# Design review: a minibinder against an Acetobacter phage-associated protein

Target sequence: MSSPSLRYDPRAVANLILDMFMHYHEDSPIDKAKLQSLLFLVNARHLSLYKGHSPLKGAFESTPQGPIQPSVAKSFSNTIGYIYTYRARGISLASGSQYDLDLPSDEKLNDVIRQVLCHAGALSQKQLQAMICAAGGPWHYTICKIIKGEGVTTHIRDDVIEKLYSKMIISLIADE

Starting binder: MNEKLKKDLEKIAAKYFPDKKMQELSLYGAFDEAEFYEERGVSPKTIRKEFDKIMKEFNKELNK

Modelled complex:
């Protein structure tokens, strides 16, 4: 009997991405924009591999600069330049105190992150943005719906991401 | 990037979308992707053909 797929706090997944990025690309910088791009690619790859199951709680929002996960953006809002040792922390509703987030312990998610970092981790933010915002892709679809007045939300829906993943023309994560 | 290819991609976007904002969005990453394929030896003819196919399928999906 297989376990149901877990959906994780996107801040915890972002922290895991940062830890693994530092391991695989130790001399490369990563800023908030690149973190968001890698997080989006992790979500998209996971949806593609695991029958439309997202590893993340919540949704990405469309912006002119590309998809943004709002809780990750808020957690890193005070970061200037590159991210080094800072990691997102939780906030207790009862006390307002910050606490360390547990990293996901999930081999499927780890494998997806490894694939994304292997194929895309060394790309510039310009290259990542072009891939994620590719013609015919999920960001393009969502923004076009908003412009047409047919979008009720700025969310980039997971079913749209899954359906249009193959239209991200620079498919550096897919088999070569 | 080949300037003829750039104009051809712009013509394809205009073929499917009369709205200039939608044309610009369709082209947002397309020039960088075309450069990516040119660097890997893909002909401009093939790039135009694939972009037209993508835009046709996208326009169909968008209007569902």
């Amino acid at each position: 009997m297989s376990s149901p797929s877990l959906r994780y706090d996107p801040r915890a997944v972002a922290n895991l991405i940062l830890d693994m990025f530092m391991h695989y690309h130790e001399d490369s910088p990563i800023d908030k924009a690149k973190l968001q791009s890698l997080l989006f690619l992790v979500n998209a790859r996971h949806l593609s591999l695991y029958k439309g199951h997202s590893p993340l709680k919540g949704a990405f929002e469309s912006t002119p600069q590309g998809p943004i996960q709002p809780s990750v953006a808020k957690s890193f809002s005070n970061t200037i330049g590159y991210i080094y040792t800072y990691r997102a922390r939780g906030i207790s509703l009862a006390s307002g105190s910050q606490y360390d987030l547990d990293l996901p312990s999930d081999e499927k998610l780890n494998d997806v992150i490894r694939q994304v970092l292997c194929h895309a981790g060394a790309l510039s933010q310009k290259q990542l943005q072009a891939m994620i915002c590719a013609a015919g892709g999920p960001w393009h679809y969502t923004i076009c719906k908003i412009i047409k007045g047919e979008g009720v939300t700025t969310h980039i829906r997971d079913d749209v991401i899954e359906k249009l993943y193959s239209k991200m023309i620079i498919s550096l994560i897919a088999d070569e | 990037m080949n300037e003829k290819l750039k104009k051809d991609l712009e013509k394809i976007a205009a073929k499917y979308f009369p709205d200039k904002k939608m044309q610009e969005l369709s082209l947002y990453g397309a020039f960088d992707e075309a450069e990516f394929y040119e660097e890997r030896g893909v002909s401009p003819k093939t790039i135009r053909k694939e972009f037209d196919k993508i835009m046709k399928e996208f326009n169909k999906e968008l209007n569902k």

The target is a phage-associated protein from Acetobacter, possibly a single domain of it. The 64-residue binder meets it through two helices. Helix 2 lies against a mostly hydrophobic patch that includes target Cys133, Trp139, Ile143 and Ile147. Helix 3 covers the target's Ala135–Gly136 loop, His140 and Tyr141, and reaches several surrounding lysines.

All structures and outcomes here are computed predictions; no binding was measured. Each round mutates the incumbent, the best binder design so far.

## Round 1: Glu61 to Ile

Binder Glu61, in helix 3, rests against target Tyr141 and forms a salt bridge with Lys163. The predicted consequence of isoleucine is a loss in complex formation. The variant cannot be placed reliably, but a branched hydrocarbon may be ill suited to this charged neighborhood.

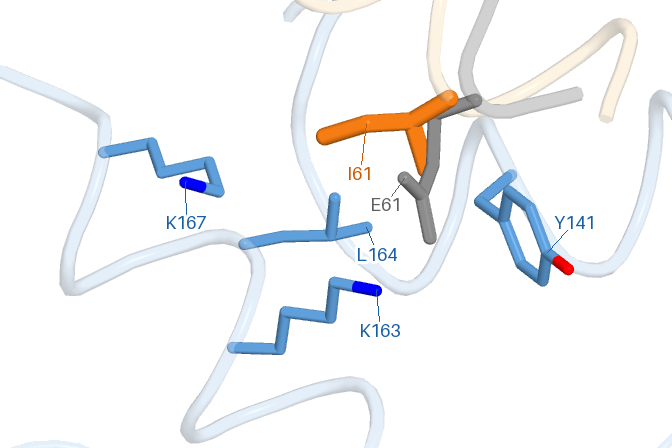
Glu61 to Ile near target Tyr141, Lys163 and Lys167, with the old side chain gray, the new one orange and target residues blue. Only one of the repeated predictions is pictured each time, with dashes for its possible hydrogen bonds; the text counts only contacts that most of the models share.

## Round 2: Ile54 to Trp

Binder Ile54, in helix 3, grazes target Ala135, Gly136 and Ile169. Tryptophan here likely makes a poorer binder than the incumbent. No dependable binding arrangement emerges, perhaps because the indole is too bulky to fit beside the target loop.

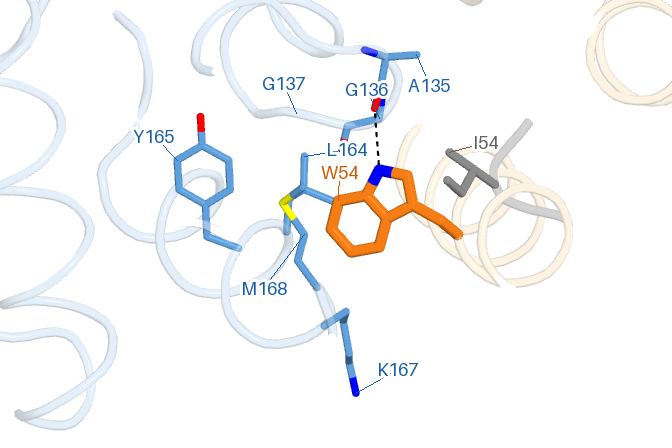
Ile54 to Trp near target Ala135, Gly136 and Lys167.

## Round 3: Leu25 to Ala

Binder Leu25, in helix 2, contacts target Trp139, Ile143 and Ile147. With alanine, predicted binding strength grows greatly, and this variant becomes the incumbent.

Ala25 keeps only the Trp139 contact. Binder Met22, Asp32 and Ile54 gain packing against target Ile147, Lys126 and Ala135 respectively, while binder Glu33 loses target Ala134. The smaller side chain probably lets both helices settle more favorably.

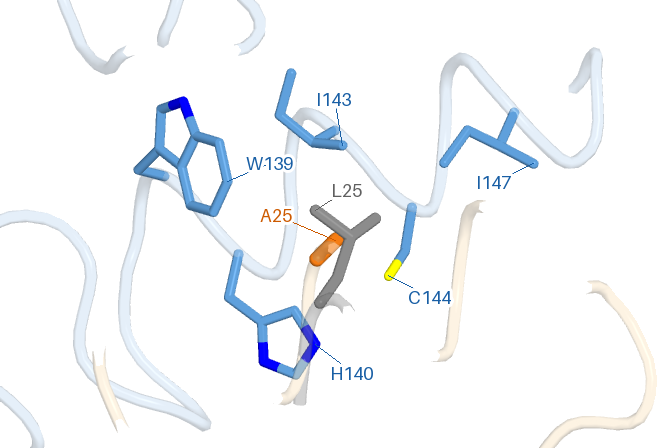
Leu25 to Ala beside target Trp139, Ile143 and Ile147.

## Round 4: Asp19 to Asn

Binder Asp19 sits in a loop, just brushing target Ile147. For predicted binding, asparagine is neutral, so the incumbent stays. Asn19 makes the same faint contact, suggesting that the charge here matters little.

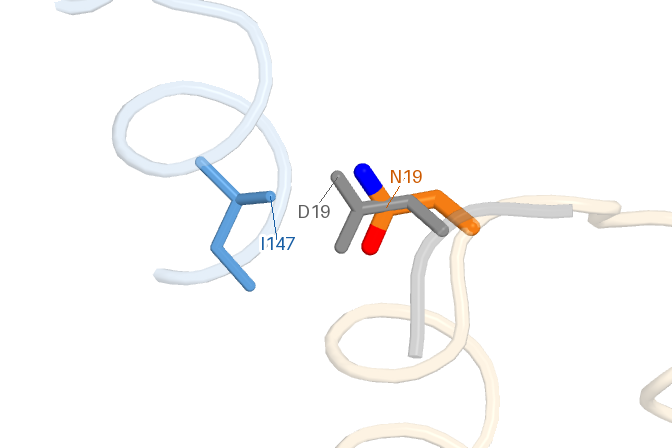
Asp19 to Asn near target Ile147.

## Round 5: Lys21 to Leu

Binder Lys21, early in helix 2, leans on target Ile147. When leucine is modeled, the complex is strongly destabilized. Leu21 still meets Ile147, and binder Tyr37 gains contact with target Leu172, so the contacts do not explain the loss.

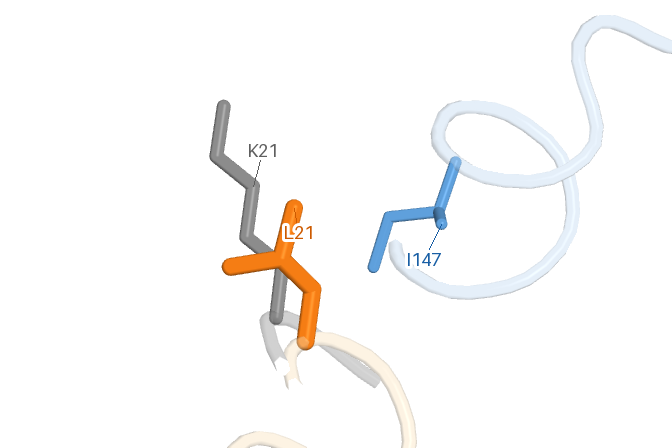
Lys21 to Leu beside target Ile147.

## Round 6: Gly29 to Thr

Binder Gly29, in helix 2, only skims target Ala130 and Cys133. Threonine is expected to yield a looser binder.

Thr29 presses on both residues and hydrogen-bonds to the Cys133 backbone. Binder Tyr28 adds a hydrogen bond to the backbone of target Pro64, and binder Glu33 regains target Ala134. Despite these additions, a β-branched side chain may crowd a spot where the helices approach closely.

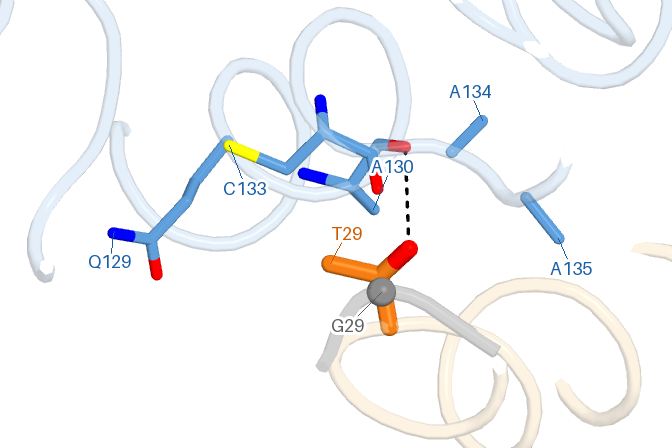
Gly29 to Thr facing target Ala130, Cys133 and Ala134.

## Round 7: Glu57 to Val

Binder Glu57, in helix 3, forms a salt bridge with target Lys167. Valine brings a large predicted loss in complex formation, and the variant has no trustworthy placement. Removing the charge pair is a plausible cause, possibly compounded by valine's weak preference for helices.

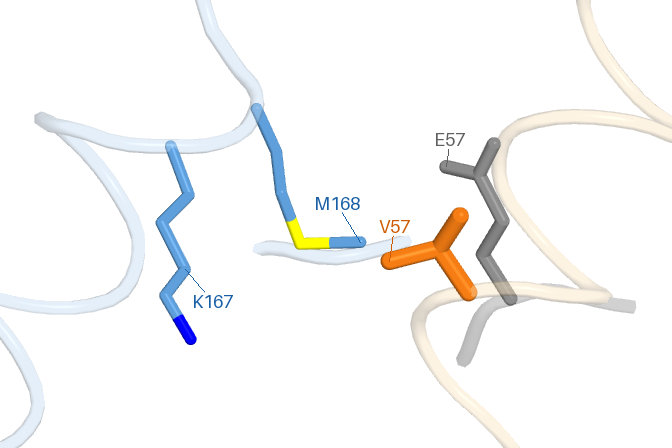
Glu57 to Val near target Lys167 and Met168.

## Round 8: Ile54 to His

In the incumbent, binder Ile54 sits against target Ala135. Histidine likely makes a much poorer binder. His54 holds no consistent target contact, while binder Met55 picks up Ala135. A polar ring is probably a poor substitute for aliphatic packing against an alanine methyl group.

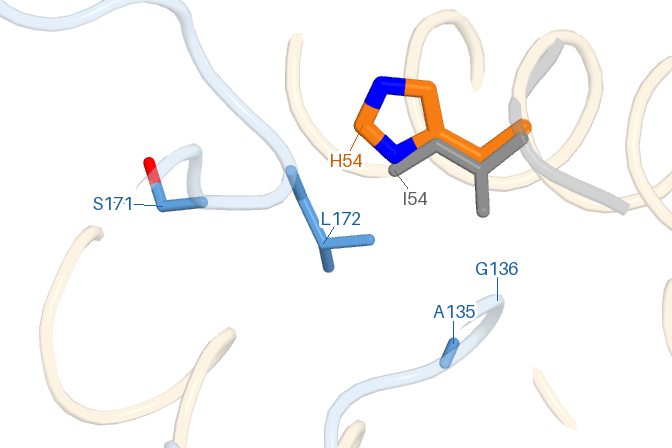
Ile54 to His near target Ala135, Gly136 and Leu172.

## Round 9: Glu33 to Gln

Binder Glu33, in helix 2, lightly touches target Ala130. For the glutamine variant, computed binding strength grows, and the mutation is carried forward.

Gln33 only grazes target Ala130 and Met131, but binder Phe36 now reaches target Gln127. Since the two side chains have nearly the same shape, the benefit may come from removing a charge beside a nonpolar surface.

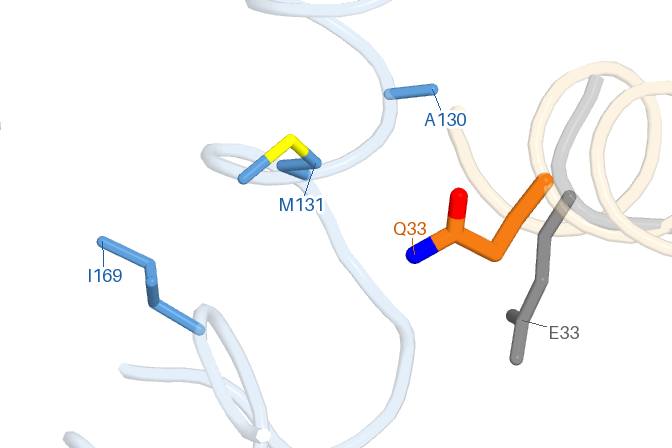
Glu33 to Gln near target Ala130, Met131 and Ile169.

## Round 10: Phe58 to Lys

Binder Phe58, in helix 3, nestles among target Gly136, His140, Tyr141 and Cys144. Lysine is predicted to be highly detrimental to binding, and the variant's position on the target is uncertain. A flexible, charged chain presumably cannot replace a flat ring in this niche.

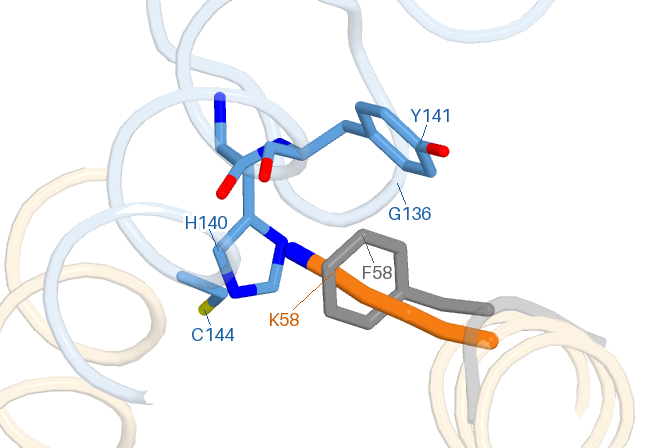
Lysine in place of Phe58, overlaid on the earlier design's pose, with target Gly136, His140, Tyr141 and Cys144.

## Round 11: Ile54 to Trp

Binder Ile54, resting on target Ala135, again becomes tryptophan, now alongside Ala25 and Gln33. The modeled complex is greatly destabilized. Trp54 lies against target Lys167 and Ile170 instead, and binder Met55 gains target His140. Like histidine, this ring seems unable to take isoleucine's place by the loop.

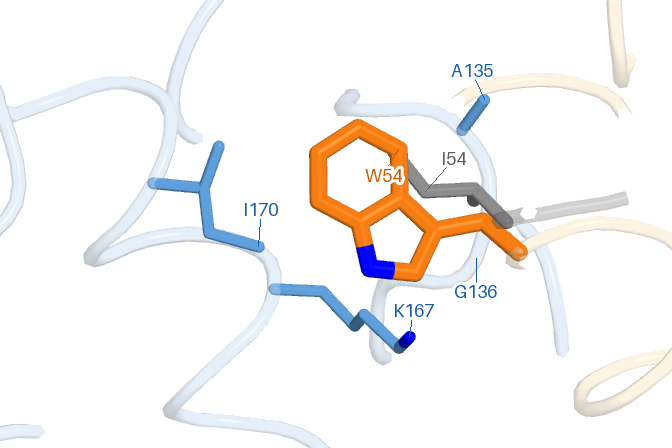
Ile54 to Trp among target Ala135, Gly136, Lys167 and Ile170.

## Round 12: Asp32 to Leu

Binder Asp32, in helix 2, lies against target Lys126 and forms a salt bridge with it. Leucine yields a tighter predicted binder, which becomes the incumbent.

Leu32 spans target Lys126, Gln129 and Ala130. Binder Gln33 gains a hydrogen bond to the target Ala135 backbone, and binder Met55 gains Ala135 and His140, while binder Tyr28 loses packing with target Gln65 and Gln129. Covering the alanine and the hydrocarbon stems of its neighbors apparently outweighs the charge pair.

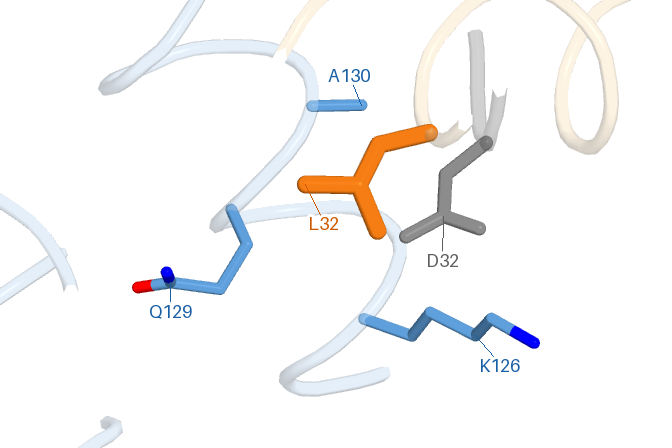
Asp32 to Leu facing target Lys126, Gln129 and Ala130.

## Round 13: Ser26 to Gln

Binder Ser26, in helix 2, hydrogen-bonds to target His140. The computed consequence of glutamine is a large loss in complex formation.

Gln26 keeps that bond, and the backbone of binder Leu62 gains one to target Lys148. However, binder Lys21 loses target Ile147, and binder Phe51 and Met55 lose target Ala135. The longer side chain may wedge the surfaces apart.

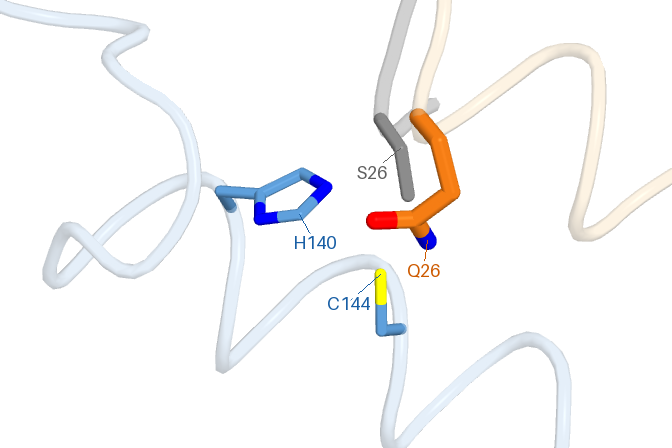
Ser26 to Gln beside target His140 and Cys144.

## Round 14: Glu61 to Arg

Binder Glu61 still touches target Tyr141 and pairs with Lys163. With arginine, binding is likely on par with the incumbent, which is retained.

Arg61 contacts target Tyr141 and Leu164 while placing a positive charge near Lys163, and binder Met55 loses target Ala135. The salt bridge thus looks dispensable. Given the earlier isoleucine result, a long polar side chain may matter more than the sign of its charge.

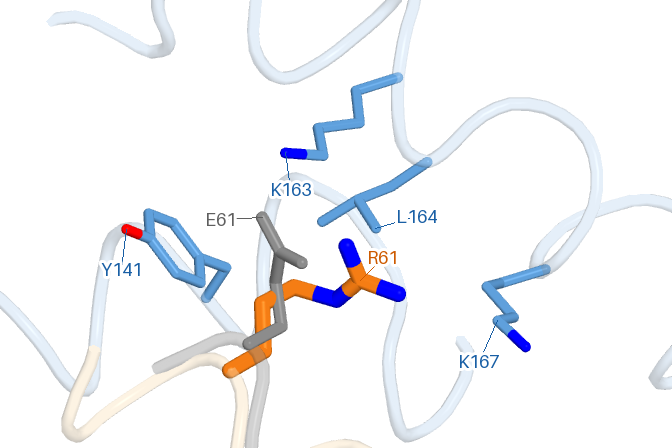
Glu61 to Arg near target Tyr141, Lys163 and Leu164.

## Round 15: Phe58 to Tyr

This mutation adds a hydroxyl to binder Phe58, which contacts target Gly136, His140, Tyr141 and Cys144. Predicted binding strength shrinks sharply.

Tyr58 hydrogen-bonds to the His140 and Tyr141 backbones but loses Cys144. Binder Phe17 and Ser26 gain packing with target His140, and the binder Leu62 backbone bonds to target Lys148. Accommodating a polar group in this niche probably costs more than the new bonds repay.

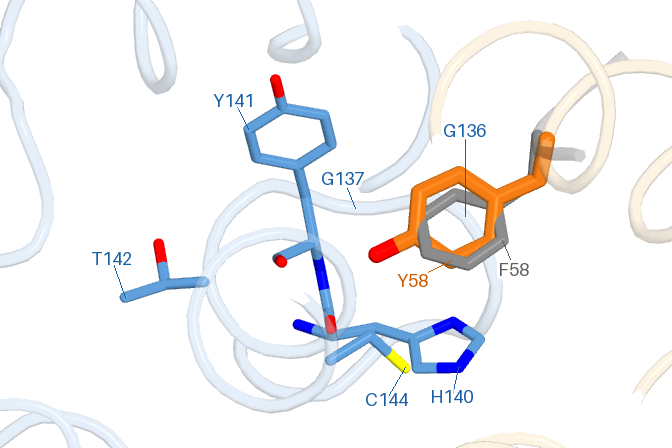
Phe58 to Tyr among target Gly136, His140, Tyr141 and Cys144.

## Round 16: Gly41 to Lys

Binder Gly41 lies in a loop with no lasting target contact. Lysine is predicted to be neutral for binding and is not kept. Lys41 only brushes target Asp175, probably too loosely for the opposite charges to help.

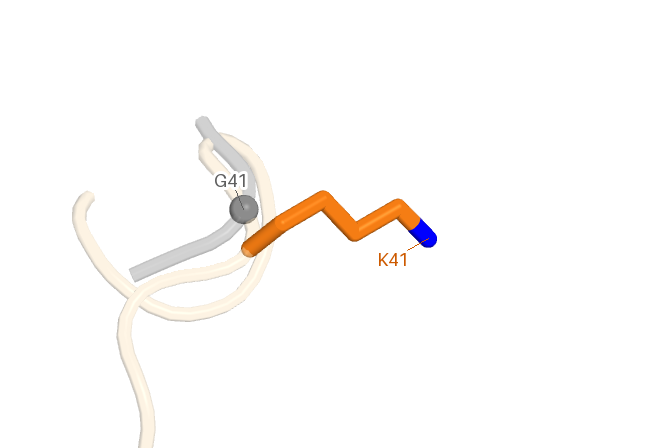
Gly41 to Lys, with no target residue close enough to be drawn.

## Round 17: Tyr37 to Ala

Binder Tyr37, in helix 2, now scarcely reaches target Ser171. When alanine is modeled, the stability of the complex is essentially unaffected, and the incumbent stands. Ala37 makes no regular target contact, and binder Met55 loses target Ala135 and His140. Neither the tyrosine ring nor those methionine contacts appear essential.

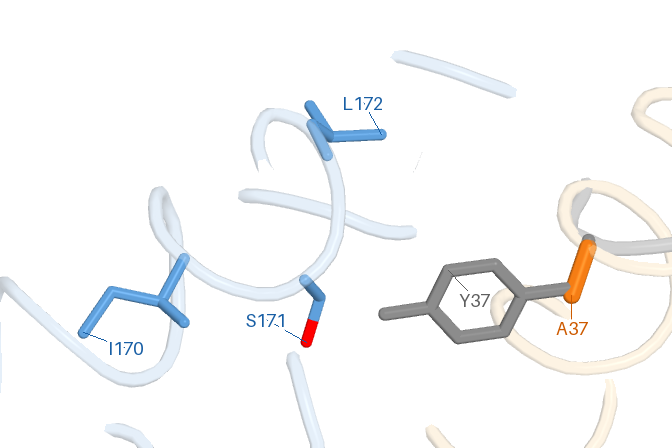
Tyr37 to Ala near target Ile170, Ser171 and Leu172.

## Round 18: Gln33 to Asn

Binder Gln33 contacts target Ala130 and Ala134 and hydrogen-bonds to the Ala135 backbone. Asparagine yields a binder predicted to match the incumbent, so glutamine stays.

Asn33 touches Ala134 and bonds to the backbones of Ala130 and Ala135, while binder Phe36 gains target Ala130. Either neutral amide seems able to serve this stretch of backbone.

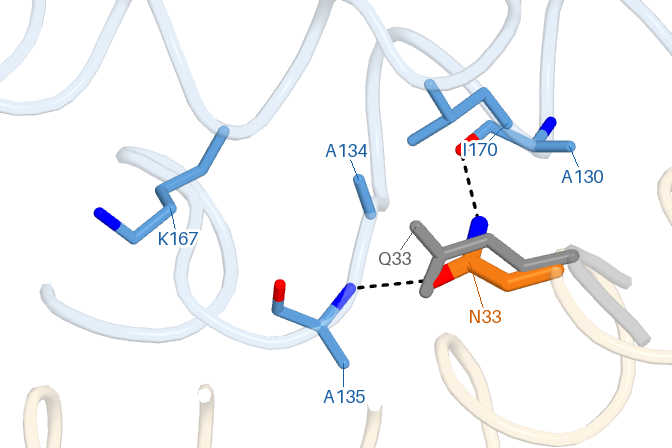
Gln33 to Asn beside target Ala130, Ala134 and Ala135.

## The final design: Leu25 to Ala, Asp32 to Leu and Glu33 to Gln

The best design is the incumbent from round 12: MNEKLKKDLEKIAAKYFPDKKMQEASLYGAFLQAEFYEERGVSPKTIRKEFDKIMKEFNKELNK

Its predicted binding is far better than the starting binder's, and its interface is modeled with confidence. All three retained mutations lie in helix 2.

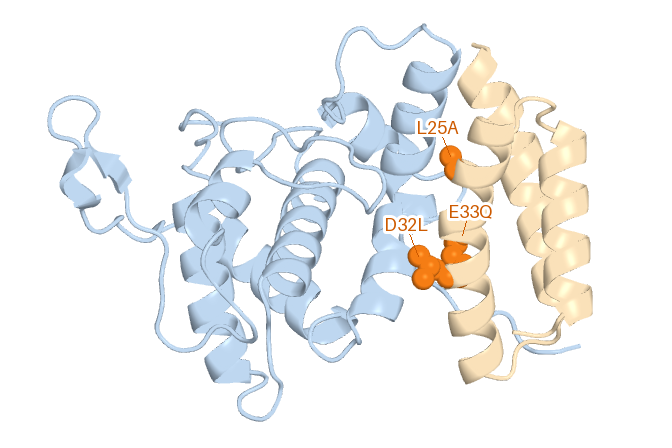
The final complex, with the target pale blue, the binder pale orange and the mutated side chains Ala25, Leu32 and Gln33 as orange spheres.

## What this target wants from a binder

Along binder helix 2, the predictions favor small side chains at positions 25, 26 and 29, facing target Trp139, His140 and Cys133. They favor leucine over aspartate at 32, across target Lys126, Gln129 and Ala130, and a neutral amide at 33 near the target Ala135 backbone. Lysine is preferred to leucine at binder position 21, for unclear reasons.

Along binder helix 3, they favor isoleucine at 54 beside the target loop, glutamate at 57 opposite target Lys167, and phenylalanine at 58 against target His140, Tyr141 and Cys144. Binder position 61 accepts a long side chain of either charge, while 19, 37 and 41 tolerate the mutations tried.

The predictions argue against extra bulk at binder positions 26 and 29, rings at 54, polar groups at 58, and β-branched hydrophobic residues at 57 and 61. Added hydrogen bonds alone are a poor guide here, as close fit appears to count for more.